# Reading the interface between a minibinder and a plant phytocyanin domain

The target is the phytocyanin domain of early nodulin-like protein 16 from Arabidopsis thaliana.

Target sequence: KRWTVGDNKFWNPNINYTIWAQDKHFYLDDWLYFVYERNQYNVIEVNETNYISCNPNNPIANWSRGAGRDLVHLNVTRHYYLISGNGGGCYGGMKLAVLVEK

Starting binder, 80 residues: SEKERRIKALFEDFNEALERLDKRKDALEAMGPAGAGIPVNLSVNLGGEPLPLTFTLETAYEALAKIENKVFKLLEELEQ

Predicted structure:
């Protein structure tokens, strides 16, 4: 399944992505789709500590391709922590935690 | 793995297709009012498959949606 993160609000500050995610179940080989204005934000995967602190250093992966439309493949049954590491986005609420089920 | 390599290549195709769409859209915008209603033909390659597109400034969003839908269809096929 493909999930548009934030639905029609997309990937922007001042949106509560924990609320967006809490009524959903994410399964192996689902996709997260992030839509945002190119060059204003990004999509990086970080560990839980850096998710909590909004620390963009040493990411697990950088999913950003430069066009403001990024796809994250949920190919492992684990927690994924995604933030915007630029533009002050994570401090403004641009952070998402999902648990991938089998 | 081969699946992961094909998915990565499809991401590269997606990014290139979006860049080409943006460049054509930008060229029409640079024409000012004279660029309104001018059709652009563009064929992008997604996962080895051509996708022909025809759009104007007013319908560029629809062309973008076609690229997105094709990419997601190909991703679903790769996951099978």
């Amino acid at each position: 399944k493909r999930w548009t993160v934030g639905d029609n609000k997309f990937w922007n500050p001042n949106i509560n992505y924990t609320i967006w995610a809490q009524d959903k179940h994410f399964y192996l080989d689902d996709w997260l789709y992030f839509v945002y204005e190119r060059n204003q934000y990004n999509v990086i995967e970080v560990n839980e500590t850096n998710y909590i602190s909004c620390n963009p250093n040493n990411p697990i992966a950088n999913w950003s391709r430069g066009a403001g439309r990024d796809l994250v493949h949920l190919n492992v049954t684990r927690h994924y922590y995604l933030i915007s590491g630029n533009g002050g986005g994570c401090y403004g609420g641009m952070k998402l935690a999902v648990l991938v089920e089998k | 793995s081969e699946k992961e390599r094909r998915i990565k290549a499809l991401f590269e195709d997606f990014n290139e297709a979006l860049e080409r769409l943006d460049k054509r859209k930008d060229a029409l915008e640079a024409m000012g009012p004279a660029g309104a209603g001018i059709p652009v033909n563009l064929s992008v390659n997604l996962g080895g498959e051509p996708l022909p597109l025809t759009f104007t400034l007013e319908t560029a969003y629809e062309a973008l949606a076609k690229i997105e839908n094709k990419v997601f269809k190909l991703l679903e096929e790769l996951e099978q």

The binder lays two helices across the target's strands. Its I7, F11, F14, F72 and L75 cover a hydrophobic patch formed by target W31, Y33 and L71. Around the edge, binder D22 and E68 make salt bridges with target R38 and R69, respectively.

Nothing here is measured: the structures are predicted, and every effect on binding is a model's judgment of the interface. Each candidate mutates the running best, initially the starting binder.

## Candidate 1

We change N to Y at position 15, F to T at 72 and E to Y at 79. On the target, N15 touches R65, F72 contacts R2, Y33 and L71, and E79 hydrogen-bonds to W31 near D29.

For these mutations, the model expects binding to fall. No reliable pose emerges, though threonine plausibly covers too little of the patch.

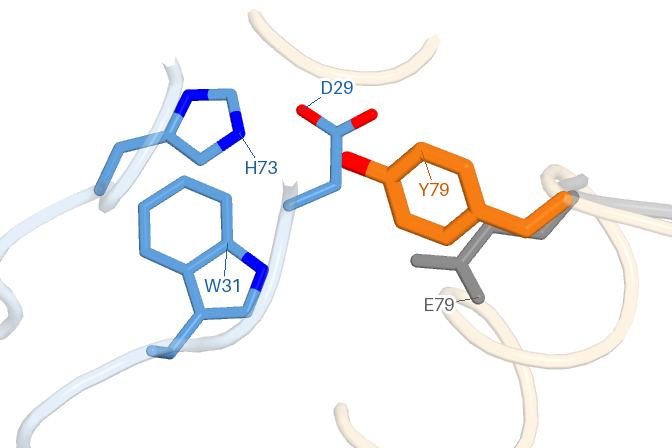
E to Y at position 79 near target D29, W31 and H73, binders overlaid, with the old side chain gray, the new orange and target residues blue. In every panel, a dashed line is a polar contact in that particular model; the discussion ignores those that don't recur across predictions.

## Candidate 2

Here we take F to I at position 11, N to S at 15 and E to Q at 79. F11 rests on target W31 and L71, N15 on R65, and E79 bonds to W31.

Carrying these, the binder is predicted to bind worse than the running best. Its placement is too uncertain to say why.

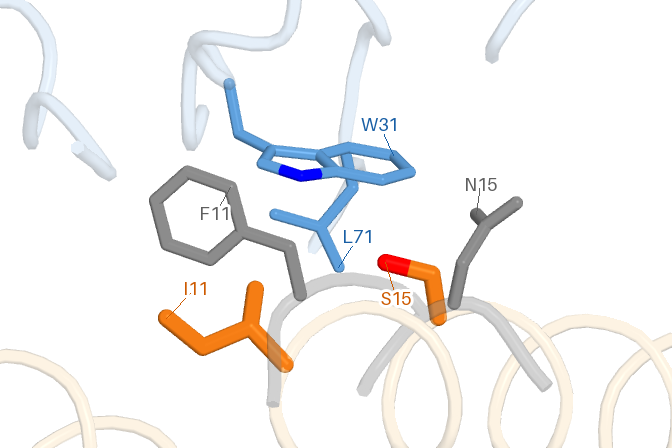
F to I at position 11 and N to S at 15, binders overlaid, with target W31 and L71.

## Candidate 3

The mutations are I to W at position 7, F to E at 14 and E to W at 68. I7 touches target W31, F14 touches L71, and E68 engages Y33 and R69.

Here's the takeaway: predicted binding deteriorates. The pose is unresolved, but charge against a leucine and a forfeited salt bridge could both hurt.

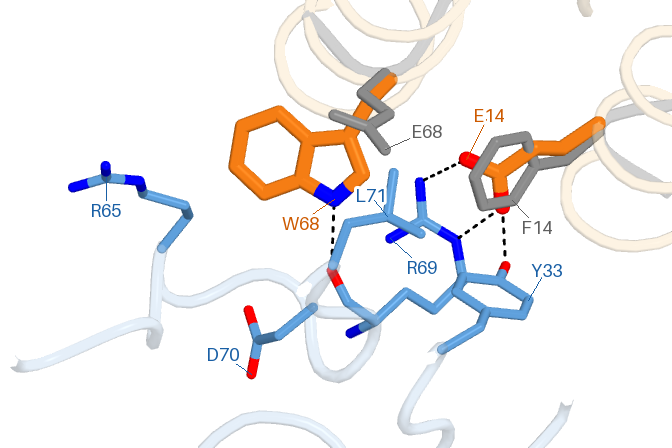
E to W at position 68 and F to E at 14, binders overlaid, with target Y33, R69 and L71.

## Candidate 4

F to I at position 11 and N to S at 15 return, with L to V at 64. The originals contact target W31 and L71, R65, and R69, respectively.

The model expects binding to rise sharply, and this becomes the running best. The smaller side chains keep the same partners, so contacts don't explain it. Comparison with candidate 2 points to gaining V64, retaining binder E79, or both.

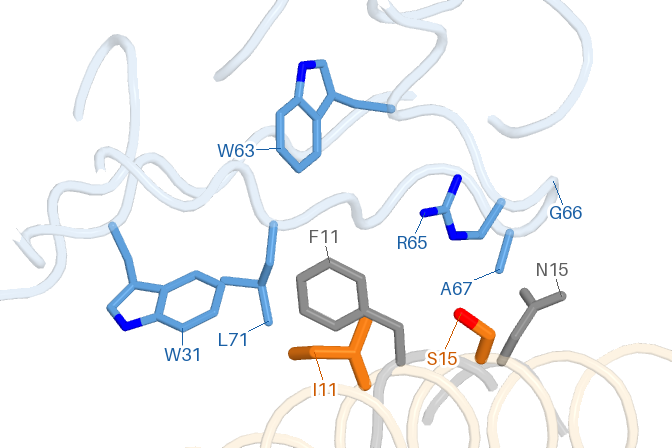
F to I at position 11 and N to S at 15, with target W31, R65 and L71.

## Candidate 5

We change D to L at position 22, D to E at 26 and F to W at 72. Both aspartates pair with target R38, while F72 sits on R2, Y33 and L71.

This binder is predicted to bind worse than the running best. L22 gives up a salt bridge, but E26 and W72 keep their partners and bridges form elsewhere, leaving the cause unclear.

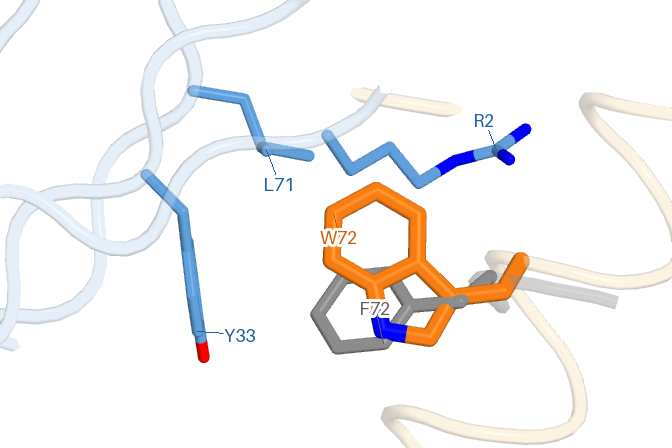
F to W at position 72, with target R2, Y33 and L71.

## Candidate 6

Next come K to D at position 23 and E to Q at 79. K23 has no consistent partner, and E79 hydrogen-bonds to target W31.

The takeaway: predicted binding deteriorates sharply, with no dependable pose. Perhaps another acid beside binder D22 and D26 overcrowds the charge.

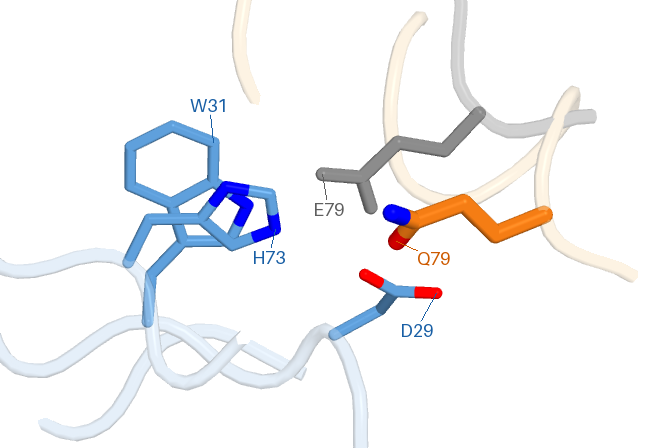
E to Q at position 79, with target D29, W31 and H73.

## Candidate 7

This combines L to I at position 18, D to G at 22 and P to V at 50. L18 contacts target A67 and R69, and D22 bridges to R38. P50, in a binder strand, makes no lasting contact.

The model expects binding to fall. I18 keeps its partners, but G22 only grazes R38, and glycine may loosen the helix.

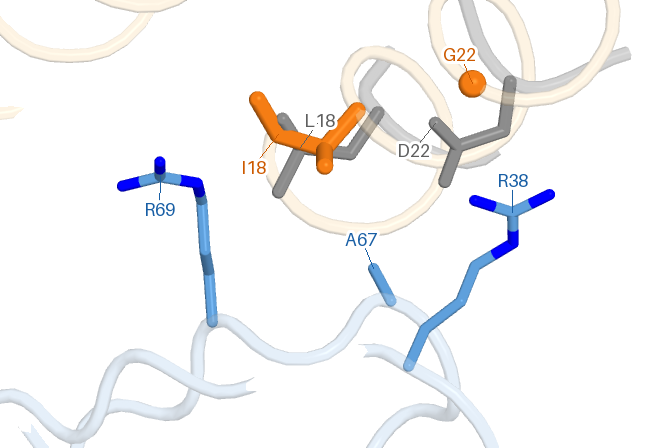
L to I at position 18 and D to G at 22, with target R38, A67 and R69.

## Candidate 8

We take F to V at position 14 and D to W at 22. F14 spans target Y33, R69 and L71, and D22 pairs with R38.

Carrying both, the binder is predicted to bind far worse. The model cannot place it reliably, but valine probably falls short of the ring's reach.

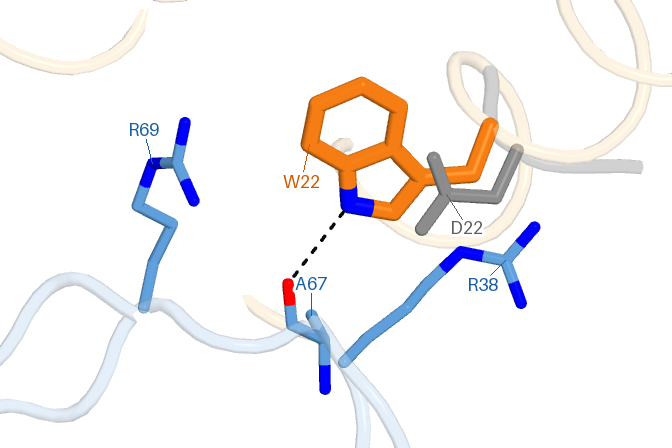
D to W at position 22, with target R38, A67 and R69.

## Candidate 9

The mutations are L to E at position 18, V to T at 64 and E to Y at 68. All three originals touch target R69, with L18 also on A67 and E68 on Y33.

Here predicted binding deteriorates sharply, without a trustworthy pose. Disrupting both packing and charge pairing around R69 is a plausible cause.

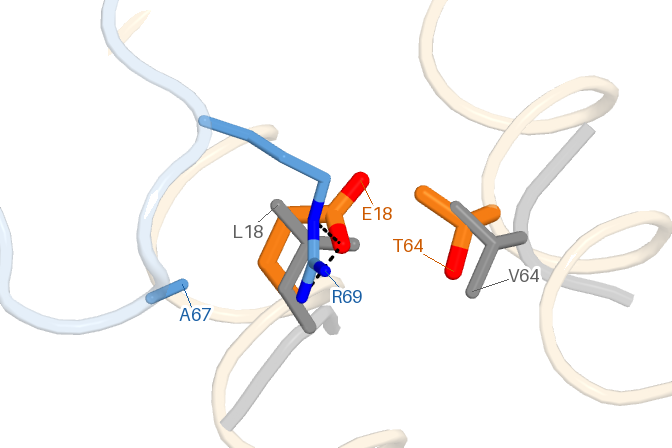
L to E at position 18 and V to T at 64, with target A67 and R69.

## Candidate 10

We change I to L at position 11 and L to W at 18. I11 lies against target W31 and L71, and L18 against A67 and R69.

For this pair, the model expects binding to fall steeply. Both keep their partners and contacts appear elsewhere, yet binder V64 leaves R69. The bulky indole may shift the helices.

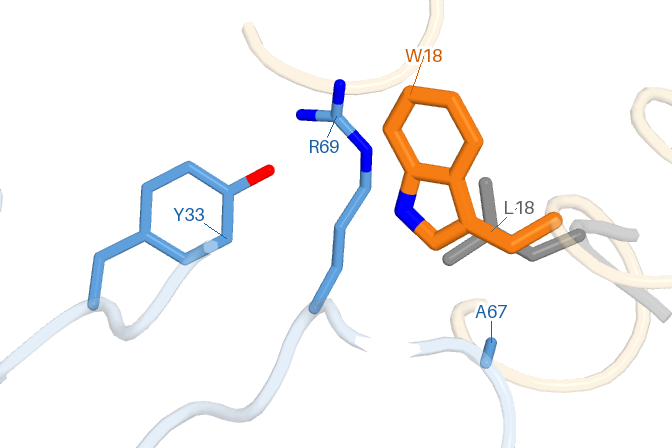
L to W at position 18, with target Y33, A67 and R69.

## Candidate 11

This takes F to V at position 14, V to K at 64 and F to W at 72. Both rings cover target Y33 and L71, and V64 touches R69.

The binder is predicted to bind far worse than the running best. With the pose uncertain, lost packing and lysine repelling R69 are only suspects.

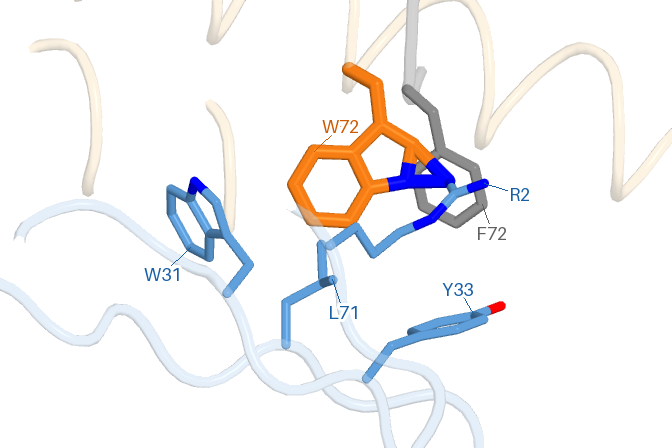
F to W at position 72, with target R2, W31, Y33 and L71.

## Candidate 12

D to Q at position 22 and D to T at 26 replace two acids paired with target R38.

The takeaway: predicted binding probably deteriorates. Q22 still touches R38, while T26 lets go. Binder E19 picks up a bridge to that arginine, perhaps compensating only partly.

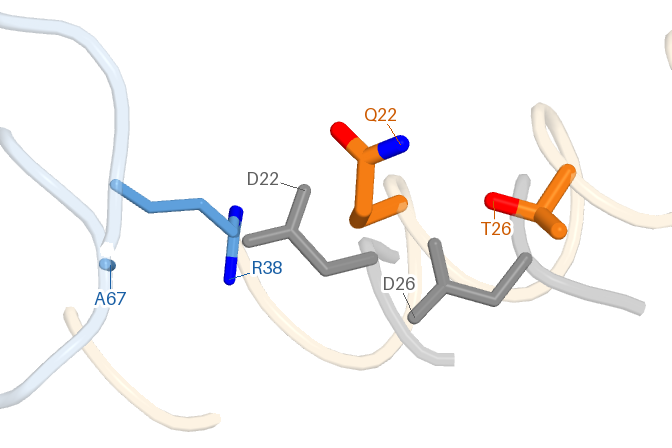
D to Q at position 22 and D to T at 26, with target R38 and A67.

## Candidate 13

We change K to E at position 8, D to S at 22 and E to D at 76. Only D22 has a regular partner, target R38.

The model expects binding to rise, and all three are kept. S22 stays against R38, D76 bridges to target R2, and binder E8 and E12 bridge to target R65. Broader charge pairing may outweigh the lost bridge.

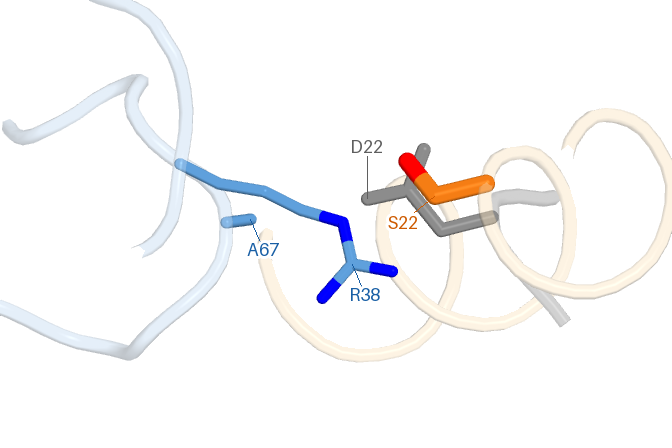
D to S at position 22, with target R38 and A67.

## Candidate 14

Now come E to D at position 8, F to W at 72 and E to T at 79. E8 pairs with target R65, F72 covers R2, Y33 and L71, and E79 bonds to W31.

Carrying these, the binder is predicted to bind worse. W72 reaches W31, but T79 hardly does, and binder positions 8 and 76 lose their bridges. The shortened side chains may lack reach.

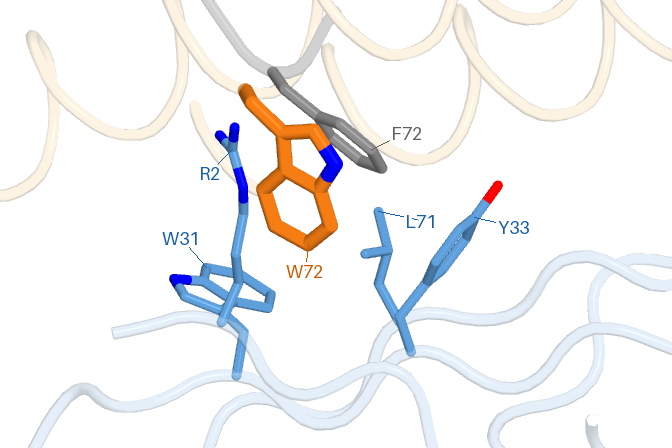
F to W at position 72, with target R2, W31, Y33 and L71.

## Candidate 15

We take S to N at position 15 and K to D at 23. S15 touches target R65, and K23 has no settled contact.

Here's the takeaway: predicted binding improves, giving a new running best. N15 hydrogen-bonds to the target backbone at R65 and A67, and D23 bridges to R38. Unlike in candidate 6, D23 has no acid next door at 22, which may help.

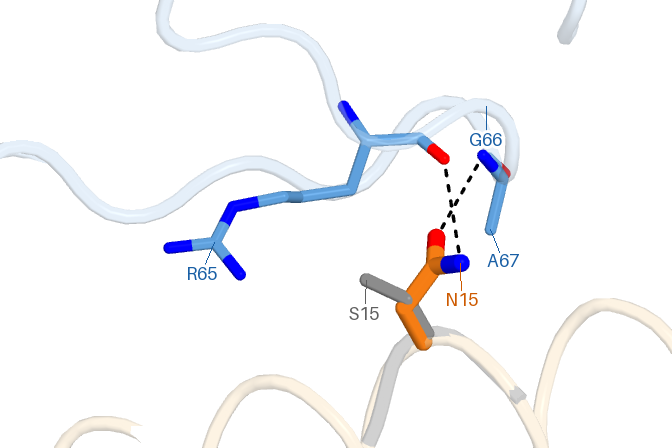
S to N at position 15, with target R65, G66 and A67.

## Candidate 16

The mutations are I to V at position 11, S to A at 22 and E to Q at 79. I11 and E79 contact target W31, and S22 contacts R38.

The model expects binding to rise, so these carry forward. V11 and Q79 hold W31, Q79 adds a hydrogen bond to target D29's backbone, and A22's backbone bonds to R38. A neutral amide may suit the acidic neighbour, though candidates 2 and 6 suggest context matters.

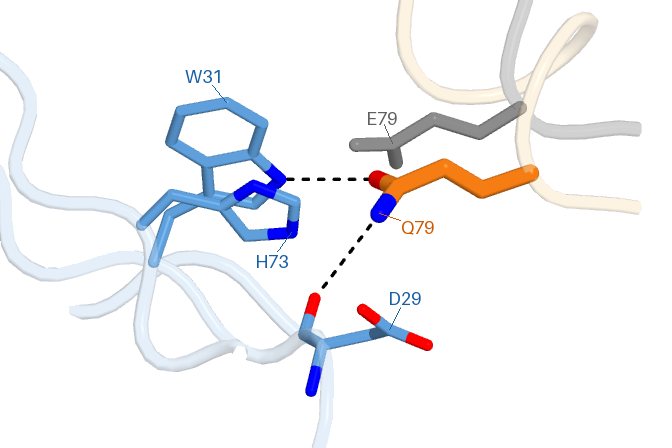
E to Q at position 79, with target D29, W31 and H73.

## Candidate 17

We change E to A at position 19, A to M at 22 and Q to E at 79. E19 brushes the target's loops, A22 holds R38, and Q79 bonds to D29 and W31.

This binder is predicted to bind like the running best, which stays. M22 adds packing on target A67, possibly offsetting the lost D29 bond.

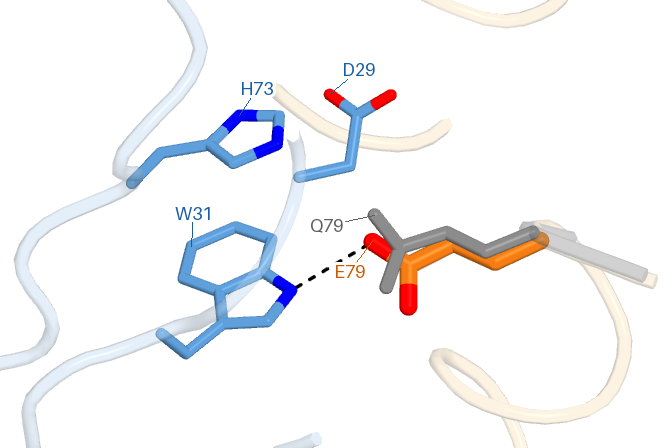
Q to E at position 79, with target D29, W31 and H73.

## Candidate 18

This combines N to S at position 15, D to E at 26 and L to I at 78. N15 touches target R65, D26 pairs with R38, and L78 has no regular partner.

Predicted binding deteriorates slightly. Those contacts persist, but binder A22 loses its hydrogen bond and D76 its bridge, suggesting a subtle shift.

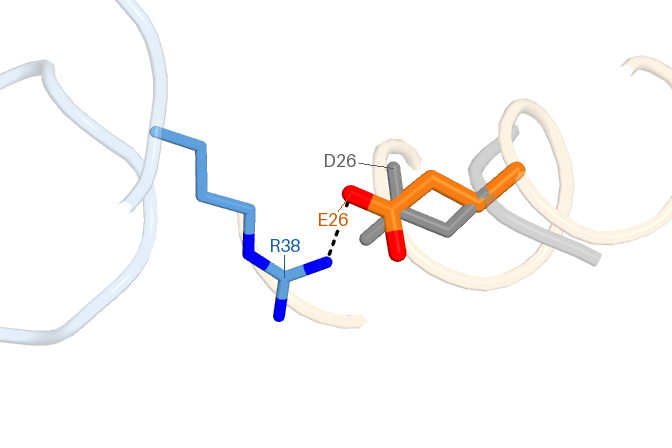
D to E at position 26, with target R38.

## Candidate 19

We take N to Y at position 15, V to E at 64 and F to E at 72. N15 touches target R65, V64 touches R69, and F72 spans R2, Y33 and L71.

The model expects binding to fall. Y15 bonds to target L71's backbone, and E64 and E72 bridge to R69 and R2. These gains apparently cannot repay the lost ring packing and reduced contact with target R38.

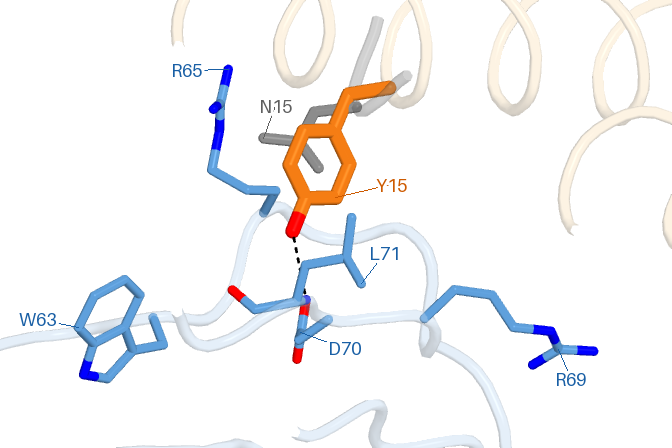
N to Y at position 15, with target R65, D70 and L71.

## What this target wants

Candidate 16 is the best overall, predicted to bind far better than the start, with a confidently modelled interface.

Its sequence: SEKERRIEALVEDFNEALERLADRKDALEAMGPAGAGIPVNLSVNLGGEPLPLTFTLETAYEAVAKIENKVFKLLDELQQ

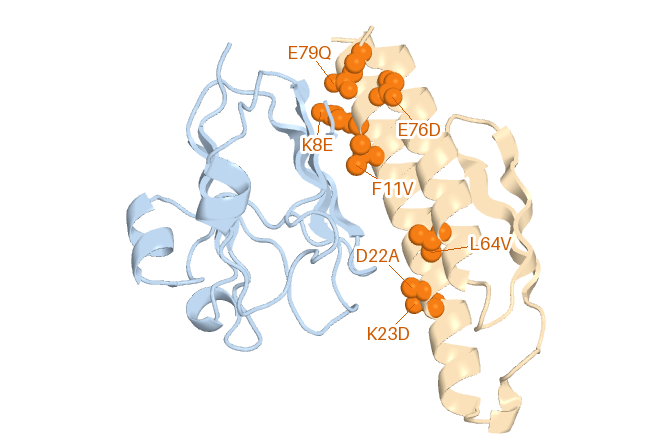
The final complex, with the target pale blue, the binder pale orange and side chains that differ from the start as orange spheres.

The predictions favor a hydrophobic centre: binder F14 and F72 over target Y33 and L71, binder I7, V11 and L75 around target W31, and moderate aliphatics, binder L18 and V64, along target R69.

At the rim they favor acids facing arginines, with binder D23 and D26 at target R38, E68 at R69, and D76 at R2. A small residue suits binder position 22 when nearby acids serve R38. In this setting, amides fit too: binder N15 by target R65, and Q79 by D29 and W31.

The predictions argue against removing either central phenylalanine, putting aromatics at binder position 68 or tryptophan at 18 or 72, and making 64 polar. Because mutations always come in groups, these preferences remain inferences, but extra salt bridges do not appear to replace a well-packed centre.